Substitutions in a nanobody against a Helicobacter pylori prolyl isomerase

The target was peptidyl-prolyl cis-trans isomerase from Helicobacter pylori.

Target sequence: MMDPIKTYEIKEEELAKTAYATIKTNKGNIALELFYKDAPQAVSNFVTLAKEGFYNGLNFHRVIAGFVAQGGCPYGTGTGGPGHRIKCEVAHNPNKHKRGSISMAHAGRDTGGSQFFLCFVDLPHLDGEHTVFGKITSAEGLSVLDKIKQGDIIESVVFSSSL

Starting nanobody, numbered sequentially rather than by an antibody scheme: QVQLVESGGALVQPGGSLRLSCAASGFTFETLAERWYRQAPGKEREWVAGILLRSGLISYEDSVEGRFTISRDDARNTVYLQMNSLKPEDTAVYYCTKMAEDSRSGEVKFYWGQGTQVTVSS

Predicted complex (target, then binder):
Amino acid sequence: MMDPIKTYEIKEEELAKTAYATIKTNKGNIALELFYKDAPQAVSNFVTLAKEGFYNGLNFHRVIAGFVAQGGCPYGTGTGGPGHRIKCEVAHNPNKHKRGSISMAHAGRDTGGSQFFLCFVDLPHLDGEHTVFGKITSAEGLSVLDKIKQGDIIESVVFSSSL
Amino acid sequence: QVQLVESGGALVQPGGSLRLSCAASGFTFETLAERWYRQAPGKEREWVAGILLRSGLISYEDSVEGRFTISRDDARNTVYLQMNSLKPEDTAVYYCTKMAEDSRSGEVKFYWGQGTQVTVSS
């Protein structure tokens, strides 16, 4: 049987308290805005897992130059997830895959778990297929992204209500 | 009943060494990650080191890399943190944690010990 779909019921006013994230890596910090109004399930899932320490010490297990840096596998291999899946939020999500976007990795519609990817470049062929749930907010964050190589580490993820 | 019990915390002088142990019992499901956290007075708890069991990946927070070594002894179901070249800023309560799959739901769950105090002071 496939993992069960988890549906989060976190209210928008609570999600606003975690509207911004910083992914701390061994290459520096990546500051993000989270699109909690457009992708409430993906944002709820990311925030919940991160606050539980799920991402701490995980690697970017798949990094392809000119494409994506992908991480968030609890096995470190790309084959794992959190034991649940979330629905894709693409139908009413106006956000496109641009350089610096954060989006849900999956193996087909409604199979996203914990894995996510950061876009090195614009990837319009992914629009409507993957849930874009945030973006890098600064040139410094984009510079750190450009340094990410396969095997680099997510040290922690922290949140705030503002930049 | 699942338990994690840390031991080995002590008062040491700067430059000293300690080895922390985390004995686990009552686990009947797959452990995915073993980690050490620390919490200094007045500060938030921070991740220090971890092992991802399926891949064997070991990783460290930047300020401890090269000084701390995480390891495990499968036969004893015990995780260690060898701490060398200790500095006053390493003073904290150290917690071991496990991230494991729940055997019934398949959902990932987190388990914490009670902590052991490390004090580095001249």
């Amino acid at each position: 049987m496939m993992d069960p779909i988890k549906t989060y019921e976190i209210k928008e006013e609570e999600l606003a308290k975690t509207a911004y994230a910083t992914i701390k890596t061994n290459k520096g910090n990546i500051a993000l805005e989270l699109f909690y109004k457009d992708a409430p399930q993906a944002v709820s899932n990311f925030v919940t897992l991160a606050k539980e320490g799920f991402y701490n010490g995980l690697n970017f297990h798949r990094v392809i130059a000119g494409f994506v840096a992908q991480g968030g596998c609890p096995y470190g291999t790309g084959t794992g997830g959190p034991g649940h899946r979330i629905k894709c939020e693409v139908a009413h999500n106006p956000n496109k895959h641009k350089r610096g976007s954060i989006s849900m990795a999956h193996a087909g519609r409604d199979t996203g778990g914990s894995q996510f990817f950061l876009c090195f470049v614009d990837l319009p062929h992914l629009d409507g297929e993957h849930t874009v749930f945030g973006k890098i907010t600064s040139a410094e964050g984009l510079s750190v992204l450009d340094k990410i190589k396969q095997g680099d580490i997510i040290e922690s993820v922290v949140f705030s209500s503002s930049l | 009943q699942v338990q994690l019990v840390e031991s080995g915390g002590a008062l040491v002088q700067p430059g000293g060494s300690l080895r922390l142990s985390c004995a686990a019992s009552g686990f009947t499901f797959e452990t995915l990650a073993e980690r050490w956290y620390r919490q200094a007075p007045g500060k938030e708890r921070e991740w220090v080191a971890g092992i991802l069991l399926r891949s064997g990946l070991i990783s460290y927070e930047d300020s401890v890399e090269g000084r701390f070594t995480i390891s495990r002894d499968d036969a004893r179901n015990t995780v260690y943190l060898q701490m060398n070249s200790l500095k006053p800023e390493d003073t904290a309560v150290y917690y071991c944690t496990k991230m494991a799959e729940d055997s019934r739901s398949g959902e990932v769950k987190f388990y914490w010990g009670q902590g052991t105090q490390v004090t580095v002071s001249s």

All structures and changes in binding described here were computed from modelled interfaces rather than measured.

The first design made the substitution L52I in the binder's CDR2. With it, the binder was predicted to track the starting design closely, so the start remained the current lead. Leucine had rested against target L58, and its isomer isoleucine kept that contact while also reaching target Y75. Elsewhere, binder E61 moved away from the like charge of target E155, and binder E101 lost its hydrogen bond to target Y75. These gains and losses may have cancelled.

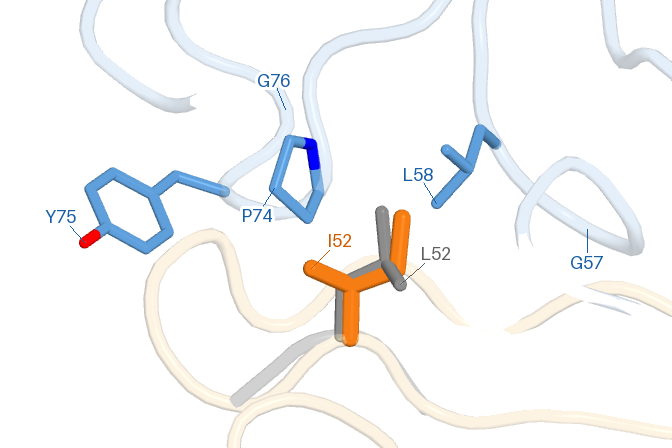
L52I beside target L58 and Y75, with the old side chain in gray, the new one in orange and target residues in blue. Only one of the repeated predictions is pictured each time, with dashes for its possible hydrogen bonds; some don't hold up in repeat predictions, and the text doesn't count them.

The second design introduced F110E in CDR3. In terms of predicted binding, it was superior to the current lead and took its place. Phenylalanine had lain against target E52 and F54, whereas glutamate only grazed E52, and binder R35 settled against target N56. The contacts did not readily explain the gain, since trading an aromatic contact for an acid near another acid would ordinarily look unfavorable.

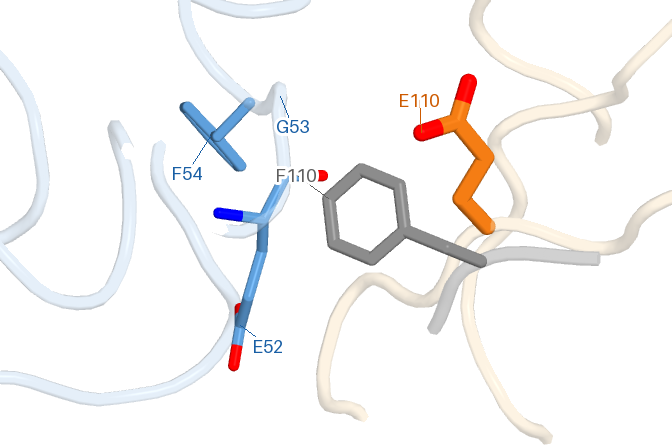
F110E with target E52, G53 and F54.

With E110 carried forward, the next design added R54L in CDR2. Where this substitution was made, modelled affinity fell sharply. Both arginine and leucine touched target Y75, but binder L57 lost contact with target I153, and binder E101 lost its hydrogen bond to target Y75. Leucine can imitate the hydrocarbon stem of arginine but not its charged tip, so the position may have needed more than a nonpolar surface.

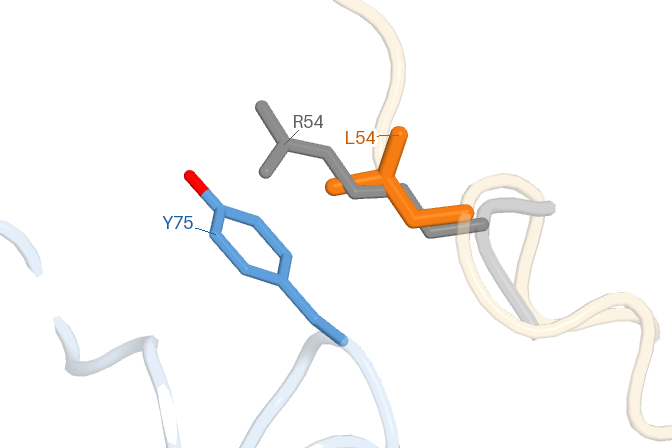
R54L next to target Y75.

Another design tried R54V at the same position. With valine there, the binder was expected to underperform the current lead. Valine also met target Y75, and contacts appeared elsewhere, including a backbone hydrogen bond between binder S55 and that tyrosine, although the bond from binder E101 disappeared. Both aliphatic replacements had now lost ground, suggesting that arginine's length or polarity mattered.

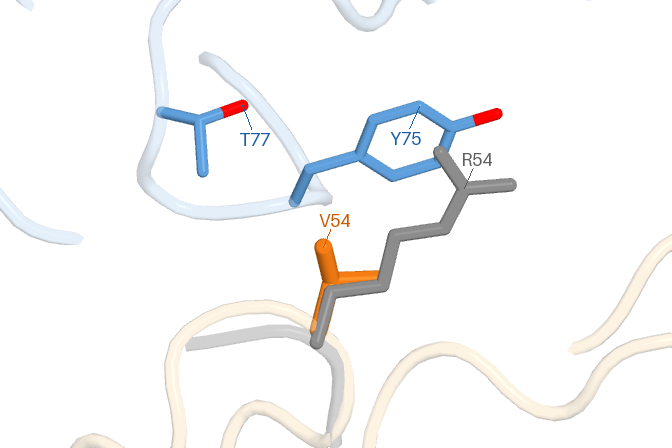
R54V with target Y75 and T77.

The fifth design placed L32P in CDR1. For binding the target, the prediction put it below the current lead. Leucine had touched target Y75, and proline touched target P74 as well. Binder E30 and L52 also reached target Y75, and binder R54 bonded to target T79, while binder E101 lost its hydrogen bond. Proline restricts the backbone and lacks an amide hydrogen, so a cost to the loop's shape may have outweighed the added contacts.

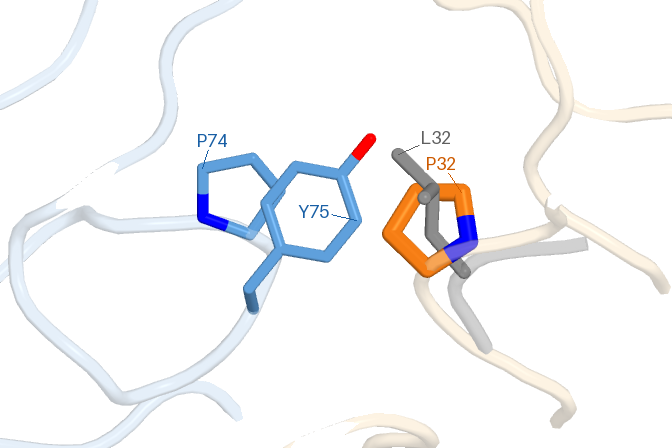
L32P beside target P74 and Y75.

Next came E107R in CDR3. With this change, computed affinity dropped steeply. Glutamate had formed a salt bridge with target K6, and arginine put a positive charge beside that lysine instead. It found a new salt bridge with target E52, but binder L57 also came away from target N59 and I153. Turning attraction into repulsion at target K6 was a likely cause of the loss.

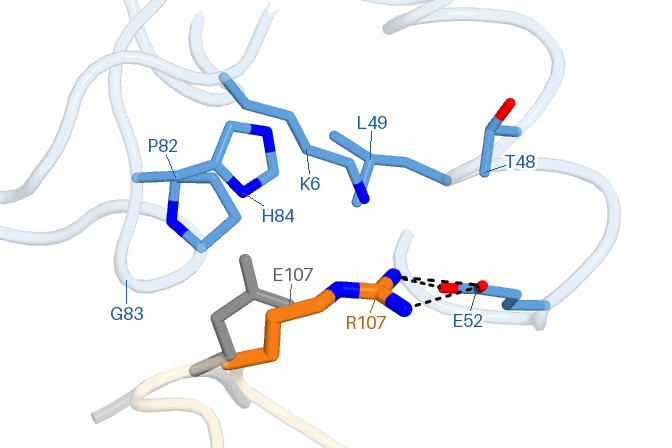
E107R among target K6, E52, P82 and H84.

The seventh design combined R54L with E110F, which restored the starting phenylalanine. As long as both were included, the binder was predicted to trail the current lead by a wide margin. Binder L54 still touched target Y75, and F110 again lay against target E52 and F54. However, binder V108 lost its contact with target F54 and its backbone hydrogen bond with target P82. R54L had been very costly alone and could have accounted for the result, leaving the share of E110F unclear.

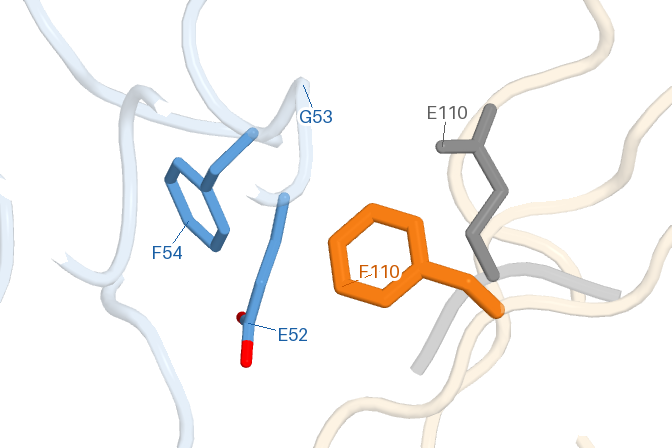
E110F with target E52, G53 and F54.

L52I was then tried on the binder carrying E110. In terms of modelled binding, it was far inferior to the current lead. Isoleucine kept the contact with target L58 and added target Y75 and G76. Binder W47 shifted from target E155 to I153, while binder L57 lost its own contact with target I153. The contacts did not clearly explain so large a loss, but the contrast with the first design suggested that a substitution's effect can depend on the surrounding sequence.

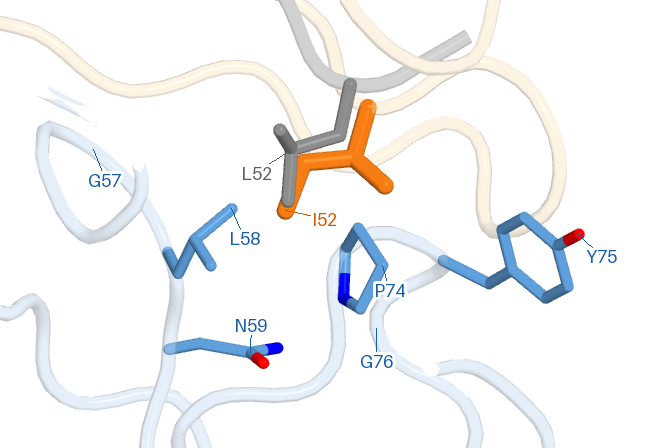
L52I among target L58, N59, Y75 and G76.

The ninth design made V108F in CDR3. Where phenylalanine replaced valine, predicted affinity fell a long way. Valine had fitted against target F54 and P82 while its backbone hydrogen-bonded to that proline. Phenylalanine preserved the interactions with target P82 but lost target F54, and binder E30 replaced E101 in bonding to target Y75. The ring was probably too bulky for a spot that suited a compact, branched side chain.

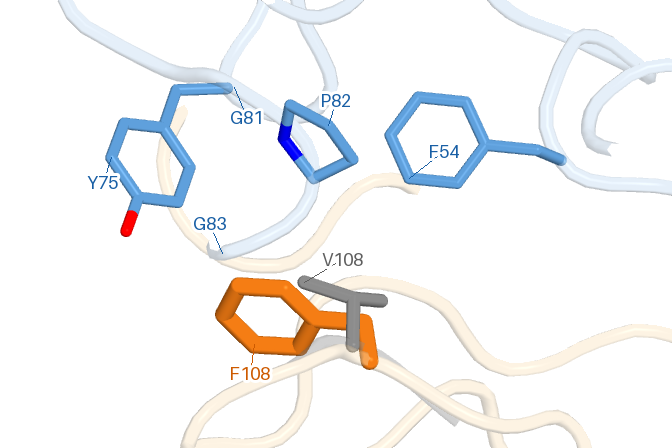
V108F with target F54, Y75 and P82.

The following design introduced L52K. With lysine included, the binder was expected to fall far short of the current lead. Leucine had sat against target L58, but this variant could not be placed reliably on the target, so its contacts were unknown. One plausible reason was the cost of stripping water from a charged group to bury it beside a nonpolar residue.

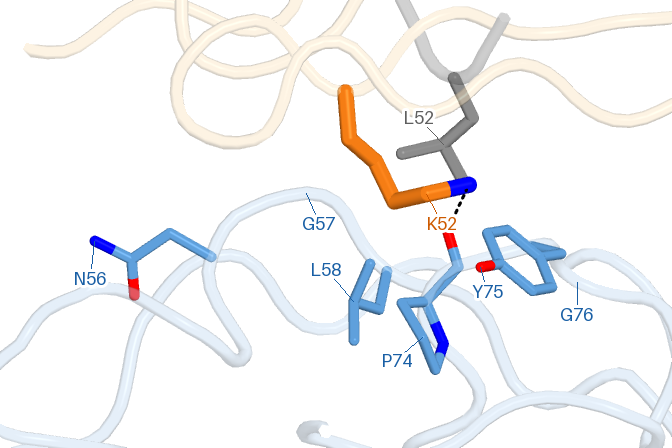
L52K with target N56, L58 and Y75.

The eleventh design carried S59H in CDR2. As a binder of the target, it was computed to be much weaker than the current lead. Serine had touched target I153, and histidine reached both I153 and target N26. Binder Y37 also gained a hydrogen bond to the backbone of target G53. Nothing in these contacts explained the loss, though a ring may have been hard to accommodate where a small residue had been.

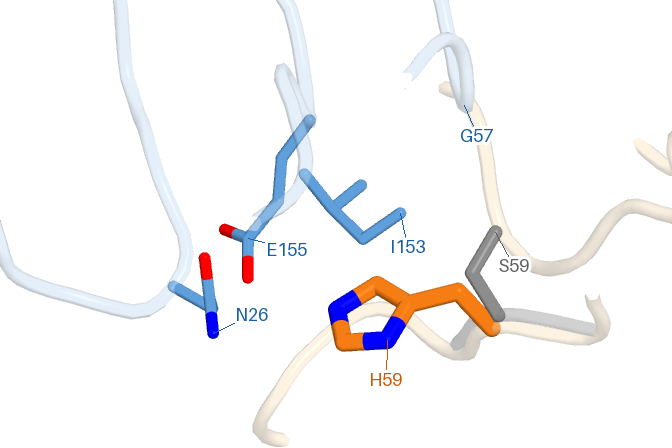
S59H near target N26, G57, I153 and E155.

The next design paired E101R with E110F, both in CDR3. Where the two were made together, predicted affinity climbed, and this became the current lead. Arginine kept the hydrogen bond that glutamate had made to target Y75 and added another to the backbone of target G81, while binder F110 regained target E52 and F54.

Restoring F110 left E101R as the only difference from the start. Because this design beat one that had already beaten the start, the gain over the start belonged to E101R. Arginine is longer than glutamate and can donate hydrogen bonds, which probably helped it engage the target backbone.

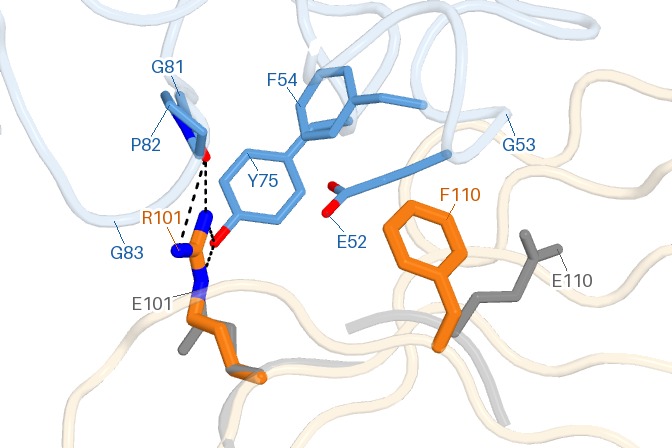
E101R and E110F with target E52, F54, Y75 and G81.

On that background, the thirteenth design made R101Y. With tyrosine included, the binder was predicted to outbind the current lead, and the substitution was carried forward. Tyrosine kept the hydrogen bond to the backbone of target G81 and lay against target Y75 instead of bonding to it. Binder R54 now supplied a hydrogen bond to target Y75, while binder M99 lost contact with target P74. Positive charge at 101 therefore seemed unnecessary, and a ring with a polar tip apparently served both neighbors better.

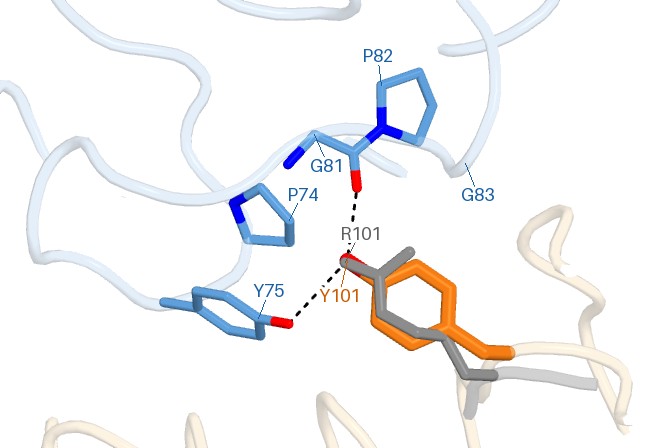
R101Y among target P74, Y75, G81 and P82.

The fourteenth design combined E107H and F110Q. In terms of expected binding, the pair left it far inferior to the current lead. Glutamate had made the salt bridge with target K6 and touched target H84, whereas histidine merely leaned against the lysine. Glutamine exchanged phenylalanine's contacts with target E52 and F54 for backbone-mediated hydrogen bonding with E52. The lost salt bridge was a reasonable suspect, but neither substitution was tested alone.

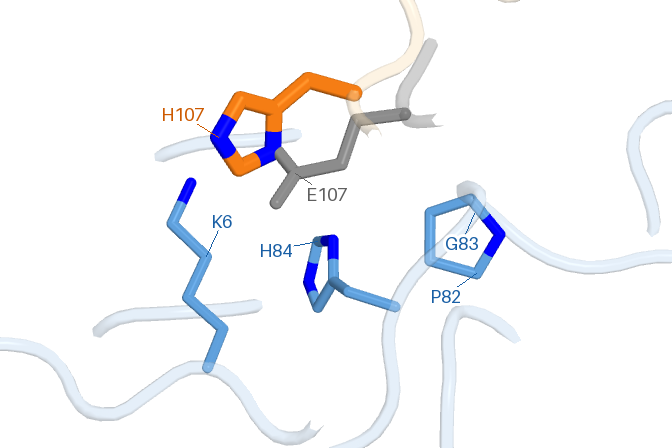
E107H with target K6, P82, G83 and H84.

L52I was next made on the binder carrying Y101 and F110. Here modelled affinity was roughly preserved, and the current lead kept its leucine. Isoleucine again added target Y75 to the contact with target L58, and binder F110 also reached target G53. The substitution was thus tolerated in both backgrounds with F110 and costly in the one with E110, although the contacts showed no clear link between the two positions.

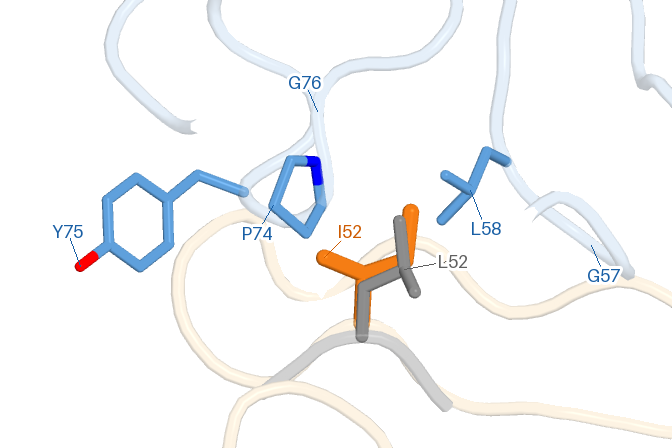
L52I beside target L58, P74 and Y75.

E107R was also tried on this background. As long as it was included, the binder was predicted to underperform the current lead severely. The salt bridge with target K6 again gave way to like charges side by side, and the contact with target H84 vanished. Binder S59 lost a hydrogen bond to the backbone of target G57, and a new salt bridge between binder E61 and target K24 apparently did not compensate. Similar losses in two backgrounds strengthened the case for an acid at 107.

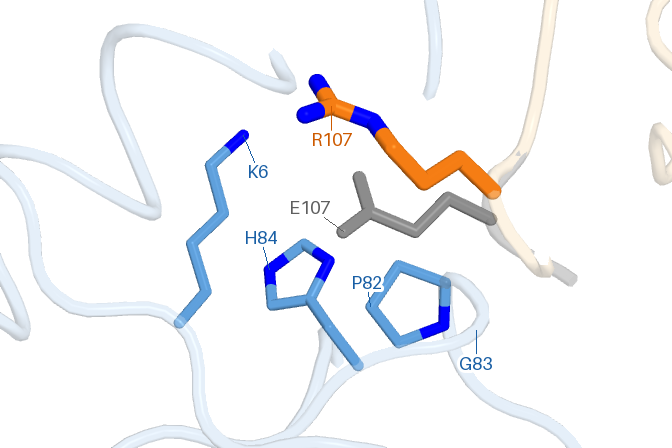
E107R near target K6, G83 and H84.

The best design overall was the thirteenth. Since position 110 had returned to phenylalanine, it differed from the start only by E101Y. It was predicted to bind far better than the start, and its interface was modelled with confidence.

Final sequence: QVQLVESGGALVQPGGSLRLSCAASGFTFETLAERWYRQAPGKEREWVAGILLRSGLISYEDSVEGRFTISRDDARNTVYLQMNSLKPEDTAVYYCTKMAYDSRSGEVKFYWGQGTQVTVSS

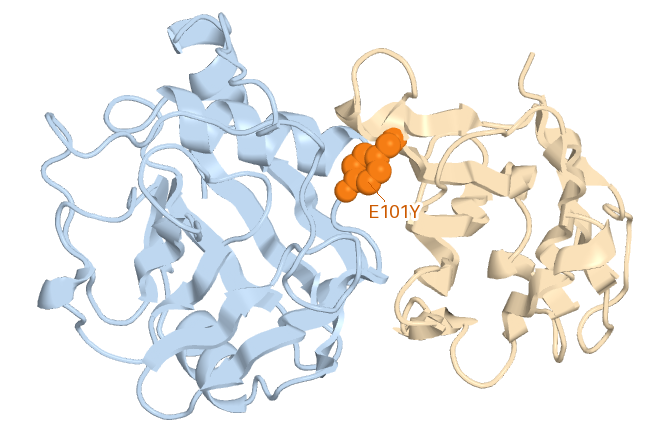
The whole final complex, with the target in pale blue, the binder in pale orange and the E101Y side chain as orange spheres.

Taken together, the predictions favored a binder that surrounded target Y75. They preferred tyrosine at binder position 101, lying against that ring and bonding to the backbone of target G81, and arginine at 54 over leucine or valine. In the rest of CDR3, they favored glutamate at 107 facing target K6 and a compact valine at 108 against target F54 and P82. Position 110 was less settled: the best design had phenylalanine, but glutamate had helped at the start and was never tried with Y101. Binder R35, Y37 and W47 gathered around target N56, though none was varied.

The predictions also favored leucine at binder positions 32 and 52 and a small serine at 59. They argued against proline at 32, lysine at 52, histidine at 59, a positive charge at 107 and a bulky ring at 108, while isoleucine at 52 was neutral at best. New contacts alone were a poor guide to predicted binding, since many of the losing designs gained some.